A phenylalanine on a helix offers a binder the only aromatic ring in this site, which also includes a short strand and several acidic side chains. It belongs to our target, a Roadblock/LAMTOR2 domain-containing protein from unclassified Planctomycetota.

The target sequence: MNIYESLSSPSFTMNEQIARQVFDTVPEGGPLVLIMDRHGNRWPSNSDQFARLNISESLLEELCAKIDDGDEPIITQVHEYSIVAAGLATEQRDCGCILIAVPQSSPESTFSNVDLIEMLLGQFNVIARLIEKNNLLYEAQLRHYRVGAQSAIASN

Our starting binder, a 121-residue nanobody: QVQLVESGGGLVQAGGSLRLSCAASGYTDSIGFIGWFRQAPGKEREGVAAMFFEDDKPLYADSVKGRFTISRDKGKNTVYLQMDSLKPEDTATYYCAAYVEIGPGLFKPQWGQGTQVTVSS

Co-folded model of the target and the binder:
Amino acid sequence: MNIYESLSSPSFTMNEQIARQVFDTVPEGGPLVLIMDRHGNRWPSNSDQFARLNISESLLEELCAKIDDGDEPIITQVHEYSIVAAGLATEQRDCGCILIAVPQSSPESTFSNVDLIEMLLGQFNVIARLIEKNNLLYEAQLRHYRVGAQSAIASN
Amino acid sequence: QVQLVESGGGLVQAGGSLRLSCAASGYTDSIGFIGWFRQAPGKEREGVAAMFFEDDKPLYADSVKGRFTISRDKGKNTVYLQMDSLKPEDTATYYCAAYVEIGPGLFKPQWGQGTQVTVSS
Repeated sequence: MNIYESLSSPSFTMNEQIARQVFDTVPEGGPLVLIMDRHGNRWPSNSDQFARLNISESLLEELCAKIDDGDEPIITQVHEYSIVAAGLATEQRDCGCILIAVPQSSPESTFSNVDLIEMLLGQFNVIARLIEKNNLLYEAQLRHYRVGAQSAIASN
Repeated sequence: QVQLVESGGGLVQAGGSLRLSCAASGYTDSIGFIGWFRQAPGKEREGVAAMFFEDDKPLYADSVKGRFTISRDKGKNTVYLQMDSLKPEDTATYYCAAYVEIGPGLFKPQWGQGTQVTVSS
């Protein structure tokens, strides 16, 4: 599904669109990505692999709560994965949290993964803002077209 | 809550040495580790070395192993990066970051402002 399909289908939401666009940028064999919104929706990049991580619901809720308080990014370790979590937001929408899990062998190797993961979080936030801007421009164009059509009708 | 001040940067000839310092103040008891990072113009920031406070265990990037040594002065809450056999490729802004525990096993980085290292040939 693409941006044009999203704009022509009112059932597609901004959060779902952002999740798909983010996952399209993740290379095959790359890190696992999870997007969570404030309405209980969750979009894993790979549902089976995220299930095997066995990340507790209470940890996911704690990460989102701390991010909401401005404590981001957050770095932690779950089994063999280095985990980095941060907020994912646009100018118009609070999109929730993004979590990136990179396979790793120990807490001591968190250093070598954290820098790369923090850079990826920055890129994903840029992508989310660009998607929102494009949608806002399209909505403004539709309003302008509708007003122009109404004005033309009224002058007849 | 943790404040970091880097020092020790400067201009040095290739093959020379510099010693960087990262002095931590504030709520330093919550620091899990301090890392040194660097960013050259037009390149992405990369990790250089880290000092884990639990066991004083160092970690090094492959590019600096054998040339750089990280150490800690527990009495002064200061972490040092001794940089020997410097190469022009080591030219960068060097940053320290403290990874502060904000919950059990949860860490948030606190960054210093950086210090410039320039290695001339």

Every structure and binding effect here is computed rather than measured. Numbering runs sequentially along each chain, and residues are the binder's unless marked as the target's.

At the start, F37, A50 and L59 gather around that phenylalanine, target F111. The CDR3 loop follows the target strand, with F107 hydrogen-bonded backbone to backbone with target I75.

## Step 1: positions 99 and 106

Should we expect Y99→N + L106→I to leave binding intact, or change it? The prediction is a change, much for the worse. Y99 rests on target I75 and V114, and L106 nestles among target E62, L63, K66, I74 and T76. The variant has no reliable placement. Isoleucine's earlier branch may fit poorly, but either substitution could be responsible.

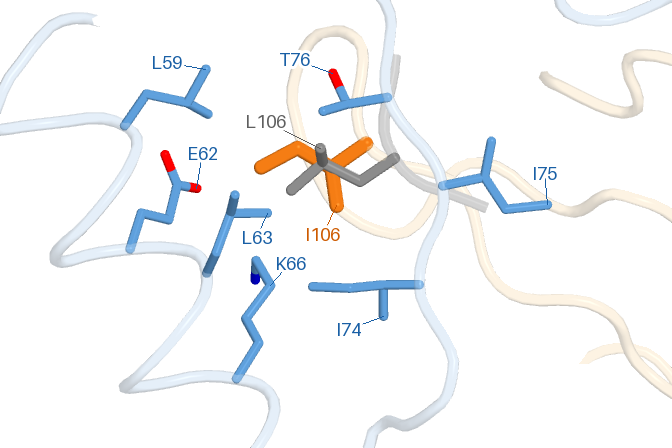
L106→I near target L63, K66 and I74, with the old side chain gray, the new one orange and target residues blue. In every panel, a dashed line is a polar contact in that particular model; only those that persist from model to model count as bonds in the text.

## Step 2: positions 32 and 107

What does G32→Q + F107→Y do to binding strength? Predicted strength increases, and this becomes the current lead. Position 32 makes no steady contact before or after. Tyrosine keeps phenylalanine's backbone bond and packing with target I75, while K108 loses a hydrogen bond to the backbone of target G70. These contacts do not explain the gain.

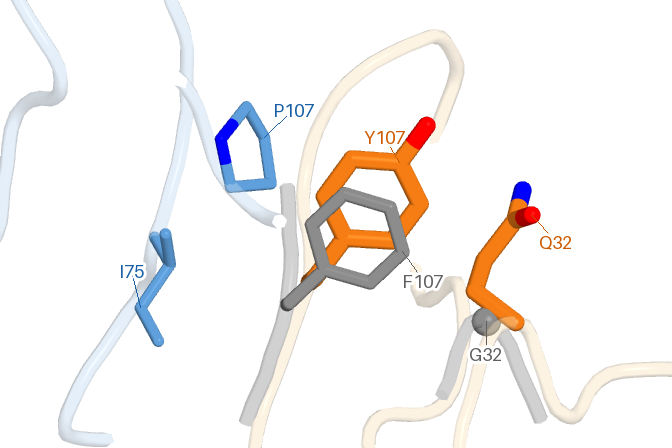
G32→Q + F107→Y with target I75 and P107.

## Step 3: positions 106 and 107

True or false: L106→H + Y107→I favors binding? False; it is predicted to disfavor binding strongly. The current lead holds L106 against target E62, K66, I74 and T76, and Y107 against target I75, but the variant cannot be placed with confidence. A polar histidine may be a poor replacement for leucine, though the loss of the neighboring ring could also matter.

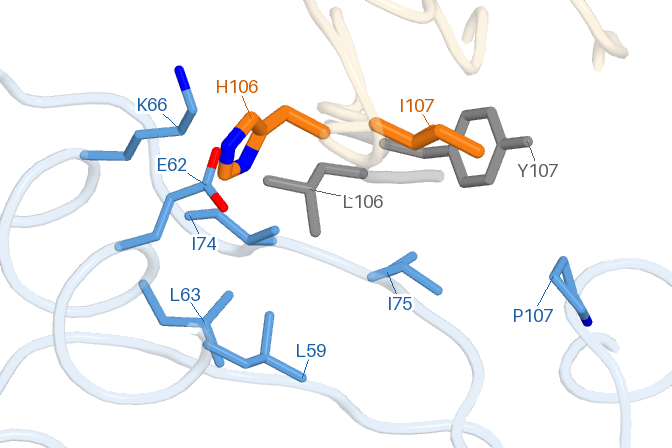
L106→H + Y107→I, overlaid on the earlier pose, near target K66, I74 and I75.

## Step 4: positions 107 and 109

How does Y107→I + P109→D stack up against the current lead? Far behind in predicted binding, with no dependable arrangement on the target. Y107 lies against target I75, and P109 against target P73 and I75. Aspartate would bring a charge to this nonpolar patch, near the acidic target E72, which is one plausible cost.

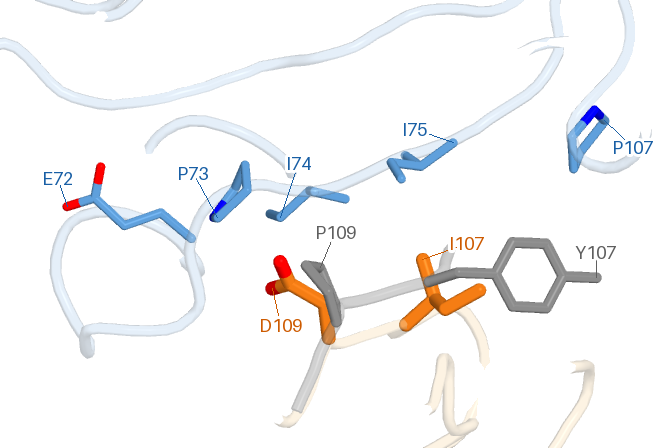
Y107→I + P109→D, laid onto the earlier pose, with target E72, P73 and I75.

## Step 5: positions 106 and 107 again

Can you tell whether L106→K + Y107→W improves on the current lead? It does not: computed binding declines sharply, and the new contacts are too uncertain to read. You might expect lysine to pair with target E62, but leucine's niche also includes target K66 and I74, which may resist a positive charge. Tryptophan might also crowd target I75.

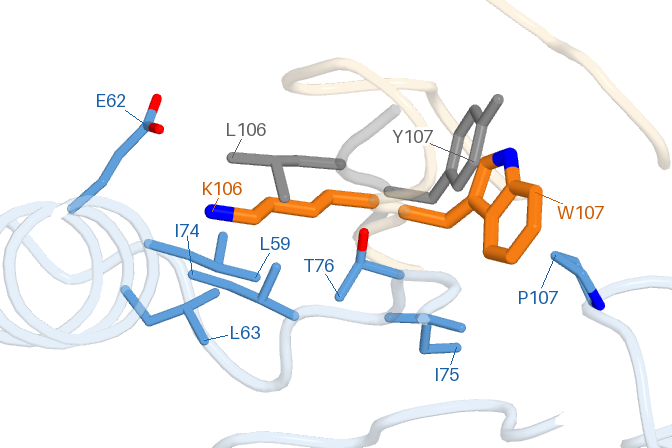
L106→K + Y107→W, superimposed on the earlier pose, near target E62, I74 and I75.

## Step 6: positions 105 and 107

Is complex formation favored or disfavored by G105→V + Y107→D? Heavily disfavored, in the prediction. G105 and Y107 make backbone hydrogen bonds to target T76 and I75 respectively, and the variant finds no convincing fit. Valine may restrict a bend that glycine allows, while aspartate offers little to a nonpolar neighbor.

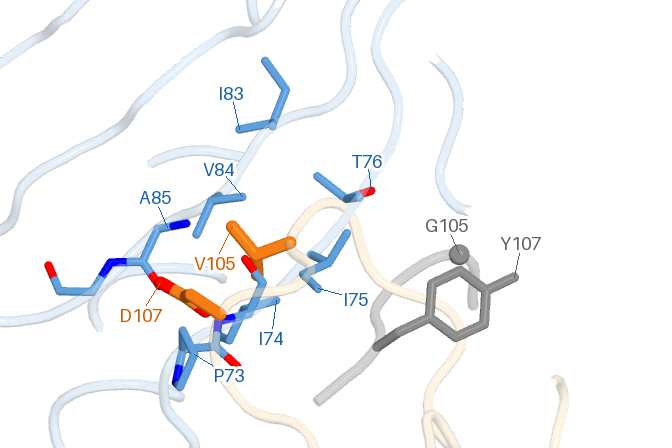
G105→V + Y107→D, set on the earlier pose, beside target I74, I75 and T76.

## Step 7: positions 59 and 99

Will L59→I + Y99→S leave binding intact, or change it? It changes predicted binding for the better, and both substitutions enter the current lead. I59 keeps the contact with target F111 and adds target E108. S99 gives up tyrosine's contact with target I75, so that contact appears dispensable, though we cannot say which substitution brings the gain.

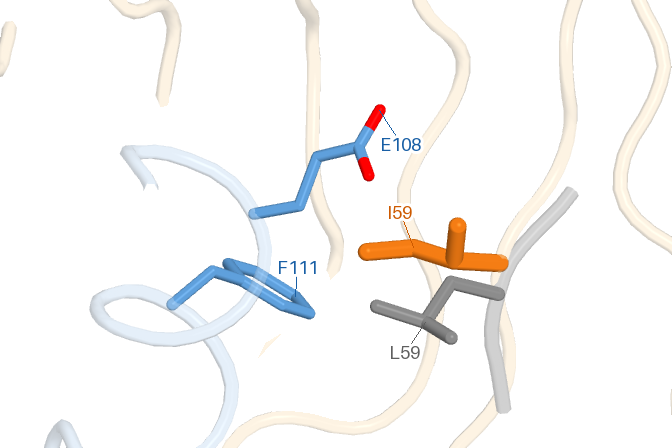
L59→I with target E108 and F111.

## Step 8: positions 32 and 102

What is the impact of Q32→Y + I102→T? Predicted binding strength falls steeply, and no trustworthy complex emerges. Q32 only grazes target P107, whereas I102 packs against target K66, D71 and I74 and bonds to that lysine through its backbone. The smaller, more polar threonine may cover this surface less well, or tyrosine may be too bulky.

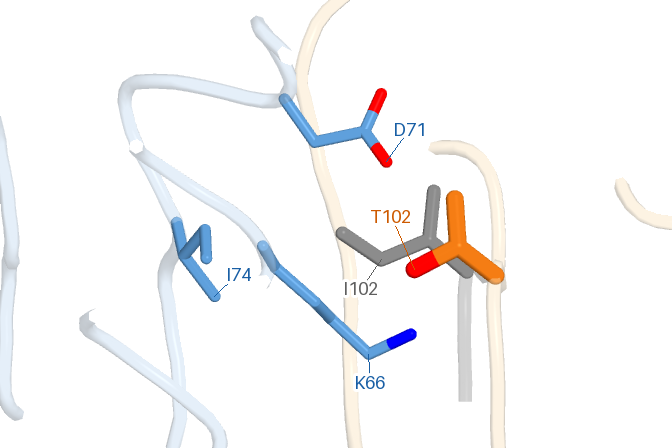
I102→T, overlaid on the earlier pose, with target K66, D71 and I74.

## Step 9: positions 59 and 106

True or false: I59→V + L106→V favors binding? False; modelled binding is much weaker, and the binder's placement is uncertain. Each side chain loses a carbon, one facing target E108 and F111, the other target E62, K66, I74 and T76. Both stay nonpolar, which suggests that reach and shape matter too.

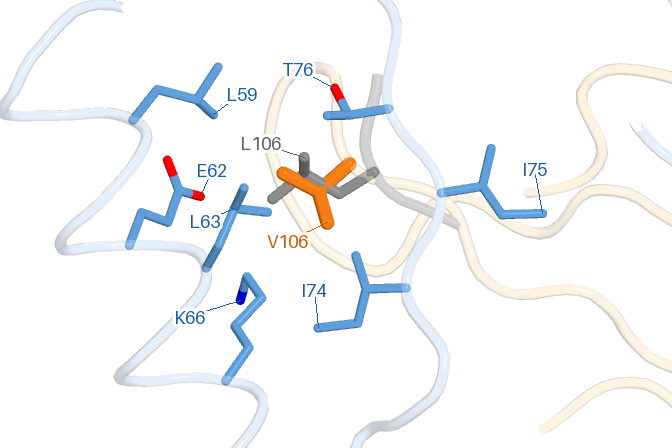
L106→V among target E62, K66, I74 and T76.

## Step 10: positions 105 and 108

Where does G105→S + K108→R stand against the current lead? Behind it in predicted binding. Serine keeps the backbone bond to target T76. Arginine keeps the salt bridge to target D71 and adds a hydrogen bond to the backbone of target E72, while R45 gains a salt bridge to target D115. However, A50 and I59 leave target F111 as A97 reaches it, a shift that may outweigh the new polar contacts.

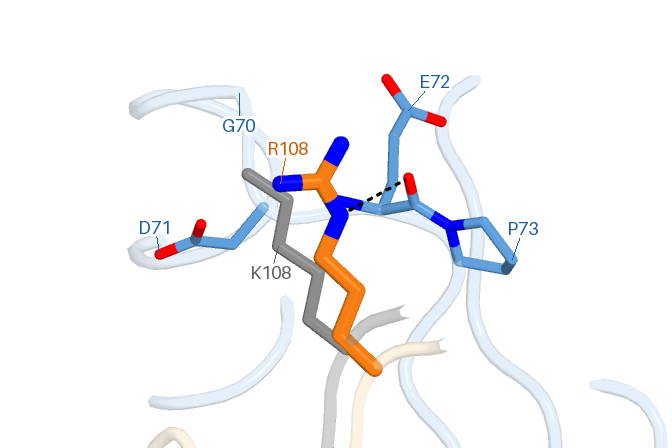
K108→R beside target G70, D71, E72 and P73.

## Step 11: positions 59 and 109

Does I59→L + P109→I improve on the current lead? Yes, predicted binding improves greatly, and we carry both forward. The restored L59 touches target E108 and F111, as isoleucine does. Position 109 trades target P73 for target I75 and V114, and new contacts join Q32 to target P107, F33 to target T110 and R45 to target D115. A nonpolar bridge from strand to helix is a likely explanation, although I109 is not tested alone.

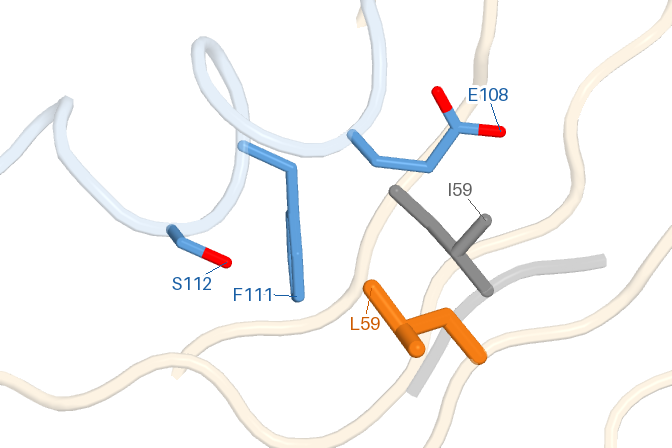
I59→L with target E108, F111 and S112.

## Step 12: positions 35 and 52

Does G35→H + F52→L favor or disfavor the complex? It strongly disfavors the modelled complex. Where glycine scarcely reaches target F111, histidine presses against target F111 and S112. But F52 covers target P107 and E108, and leucine only brushes the latter. Q32, F33 and A50 also lose contacts while others form, so filling the space at position 35 may displace its neighbors.

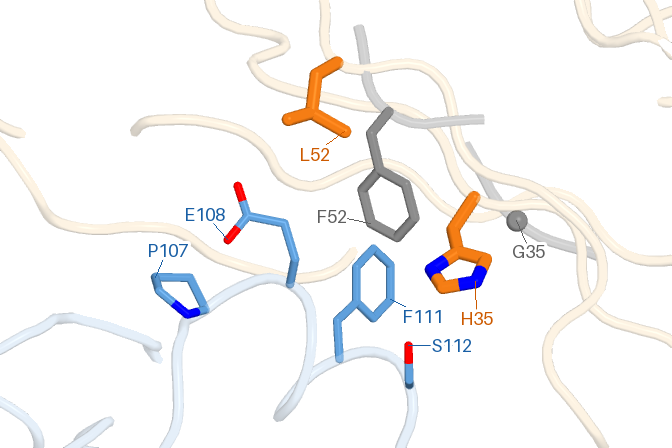
G35→H + F52→L with target P107, E108, F111 and S112.

## Step 13: positions 32 and 33

Should we expect Q32→I + F33→W to preserve binding, or alter it? Expect it to become much worse. I32 lets go of target P107. W33 stays on target F111 and exchanges packing against target T110 for a hydrogen bond. F52 also loses target P107 and L59 loses target E108, as though the larger ring nudges the binder away from this helix.

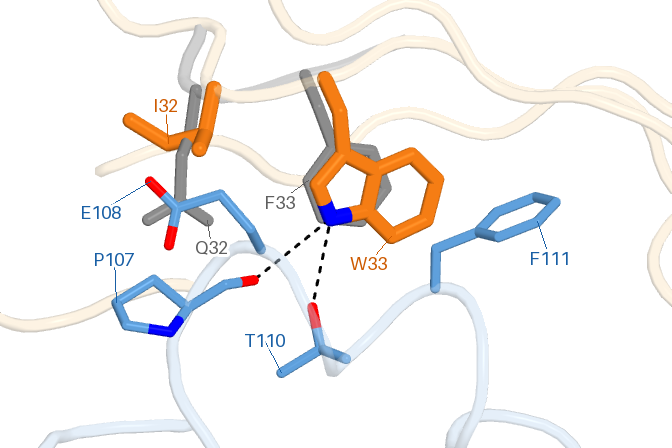
Q32→I + F33→W near target P107, E108, T110 and F111.

## Step 14: positions 106 and 109

How does L106→N + I109→L affect binding strength? Computed strength drops a long way. L109 retains target I75 and V114. N106 keeps target I74 and hydrogen-bonds to target T76, but loses target E62 and K66, and R45 loses its salt bridges to target D115 and E118. The new hydrogen bond seems poor compensation.

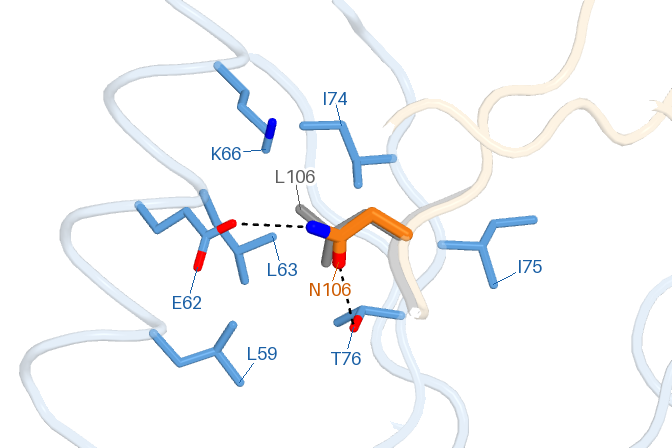
L106→N among target E62, K66, I74 and T76.

## Step 15: positions 32 and 107 again

True or false: Q32→E + Y107→F favors binding? False; predicted binding is about the same, so the current lead stays. Position 32 still touches target P107, and position 107 keeps its backbone bond to target I75. The tyrosine hydroxyl appears to matter little here.

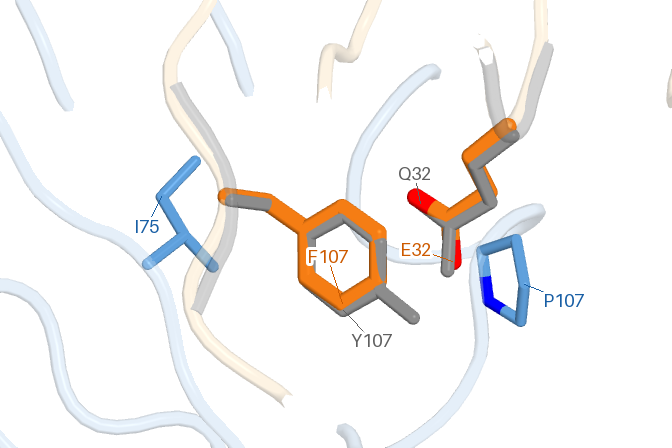
Q32→E + Y107→F with target I75 and P107.

## Step 16: positions 33 and 106

How does F33→Y + L106→N compare with the current lead? Far behind in computed binding, with no well-defined complex. The substitutions add polarity where F33 meets target T110 and F111, and where L106 meets target E62, K66, I74 and T76. Asparagine now fares badly with two different partners, which casts suspicion on it.

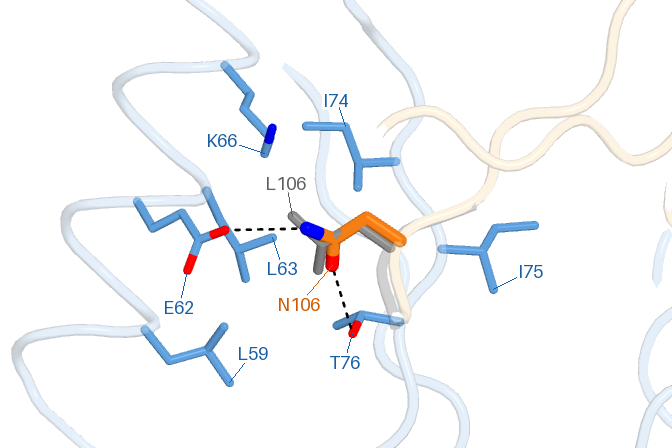
L106→N near target E62, L63, K66 and I74.

## Step 17: positions 32 and 105

Is complex formation favored or disfavored by Q32→W + G105→L? It is predicted to be greatly disfavored. In the current lead, Q32 touches target P107 and the G105 backbone bonds to target T76, but the variant's contacts cannot be assigned reliably. Added bulk at either position may obstruct the fit.

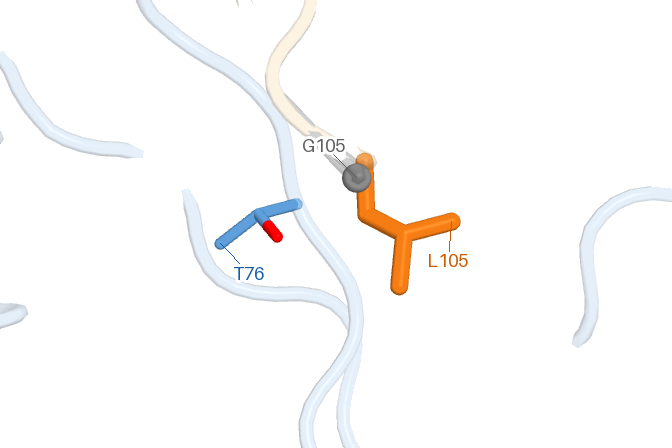
G105→L beside target T76.

## What does this target want?

The best design comes from step 11. It carries G32→Q + Y99→S + F107→Y + P109→I and is predicted to bind far better than the start, with a confidently modelled interface.

Its sequence: QVQLVESGGGLVQAGGSLRLSCAASGYTDSIQFIGWFRQAPGKEREGVAAMFFEDDKPLYADSVKGRFTISRDKGKNTVYLQMDSLKPEDTATYYCAASVEIGPGLYKIQWGQGTQVTVSS

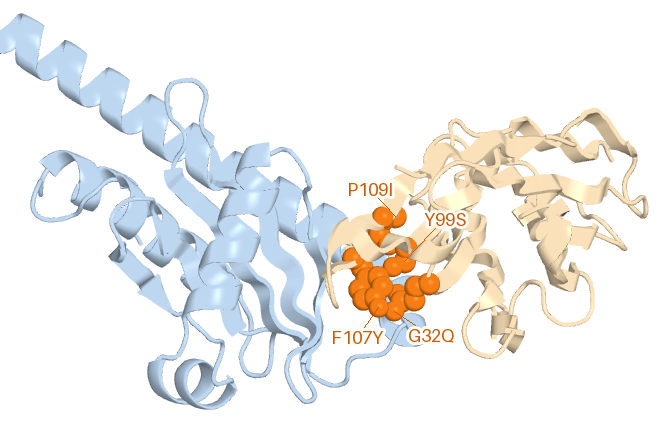
The final complex, with the target pale blue, the binder pale orange and side chains that differ from the start as orange spheres.

Along the target strand, the predictions favor a CDR3 that combines backbone hydrogen bonds with nonpolar packing: isoleucine at 102, glycine at 105, leucine at 106, tyrosine or phenylalanine at 107, and isoleucine at 109. Around target F111 they favor a nonpolar cradle of F33, F37, A50 and L59, with glycine at 35 and the F52 ring over target P107 and E108. Positive charges complete the interface, with K108 pairing with target D71, and R45 with target D115 and E118.

Because the substitutions come in pairs, each single preference is an inference. The most consistent warning is against replacing L106, since every variant that does so is predicted to bind far worse. The predictions also discourage enlarging G105, placing aspartate against the target strand, and trading established packing for an extra hydrogen bond.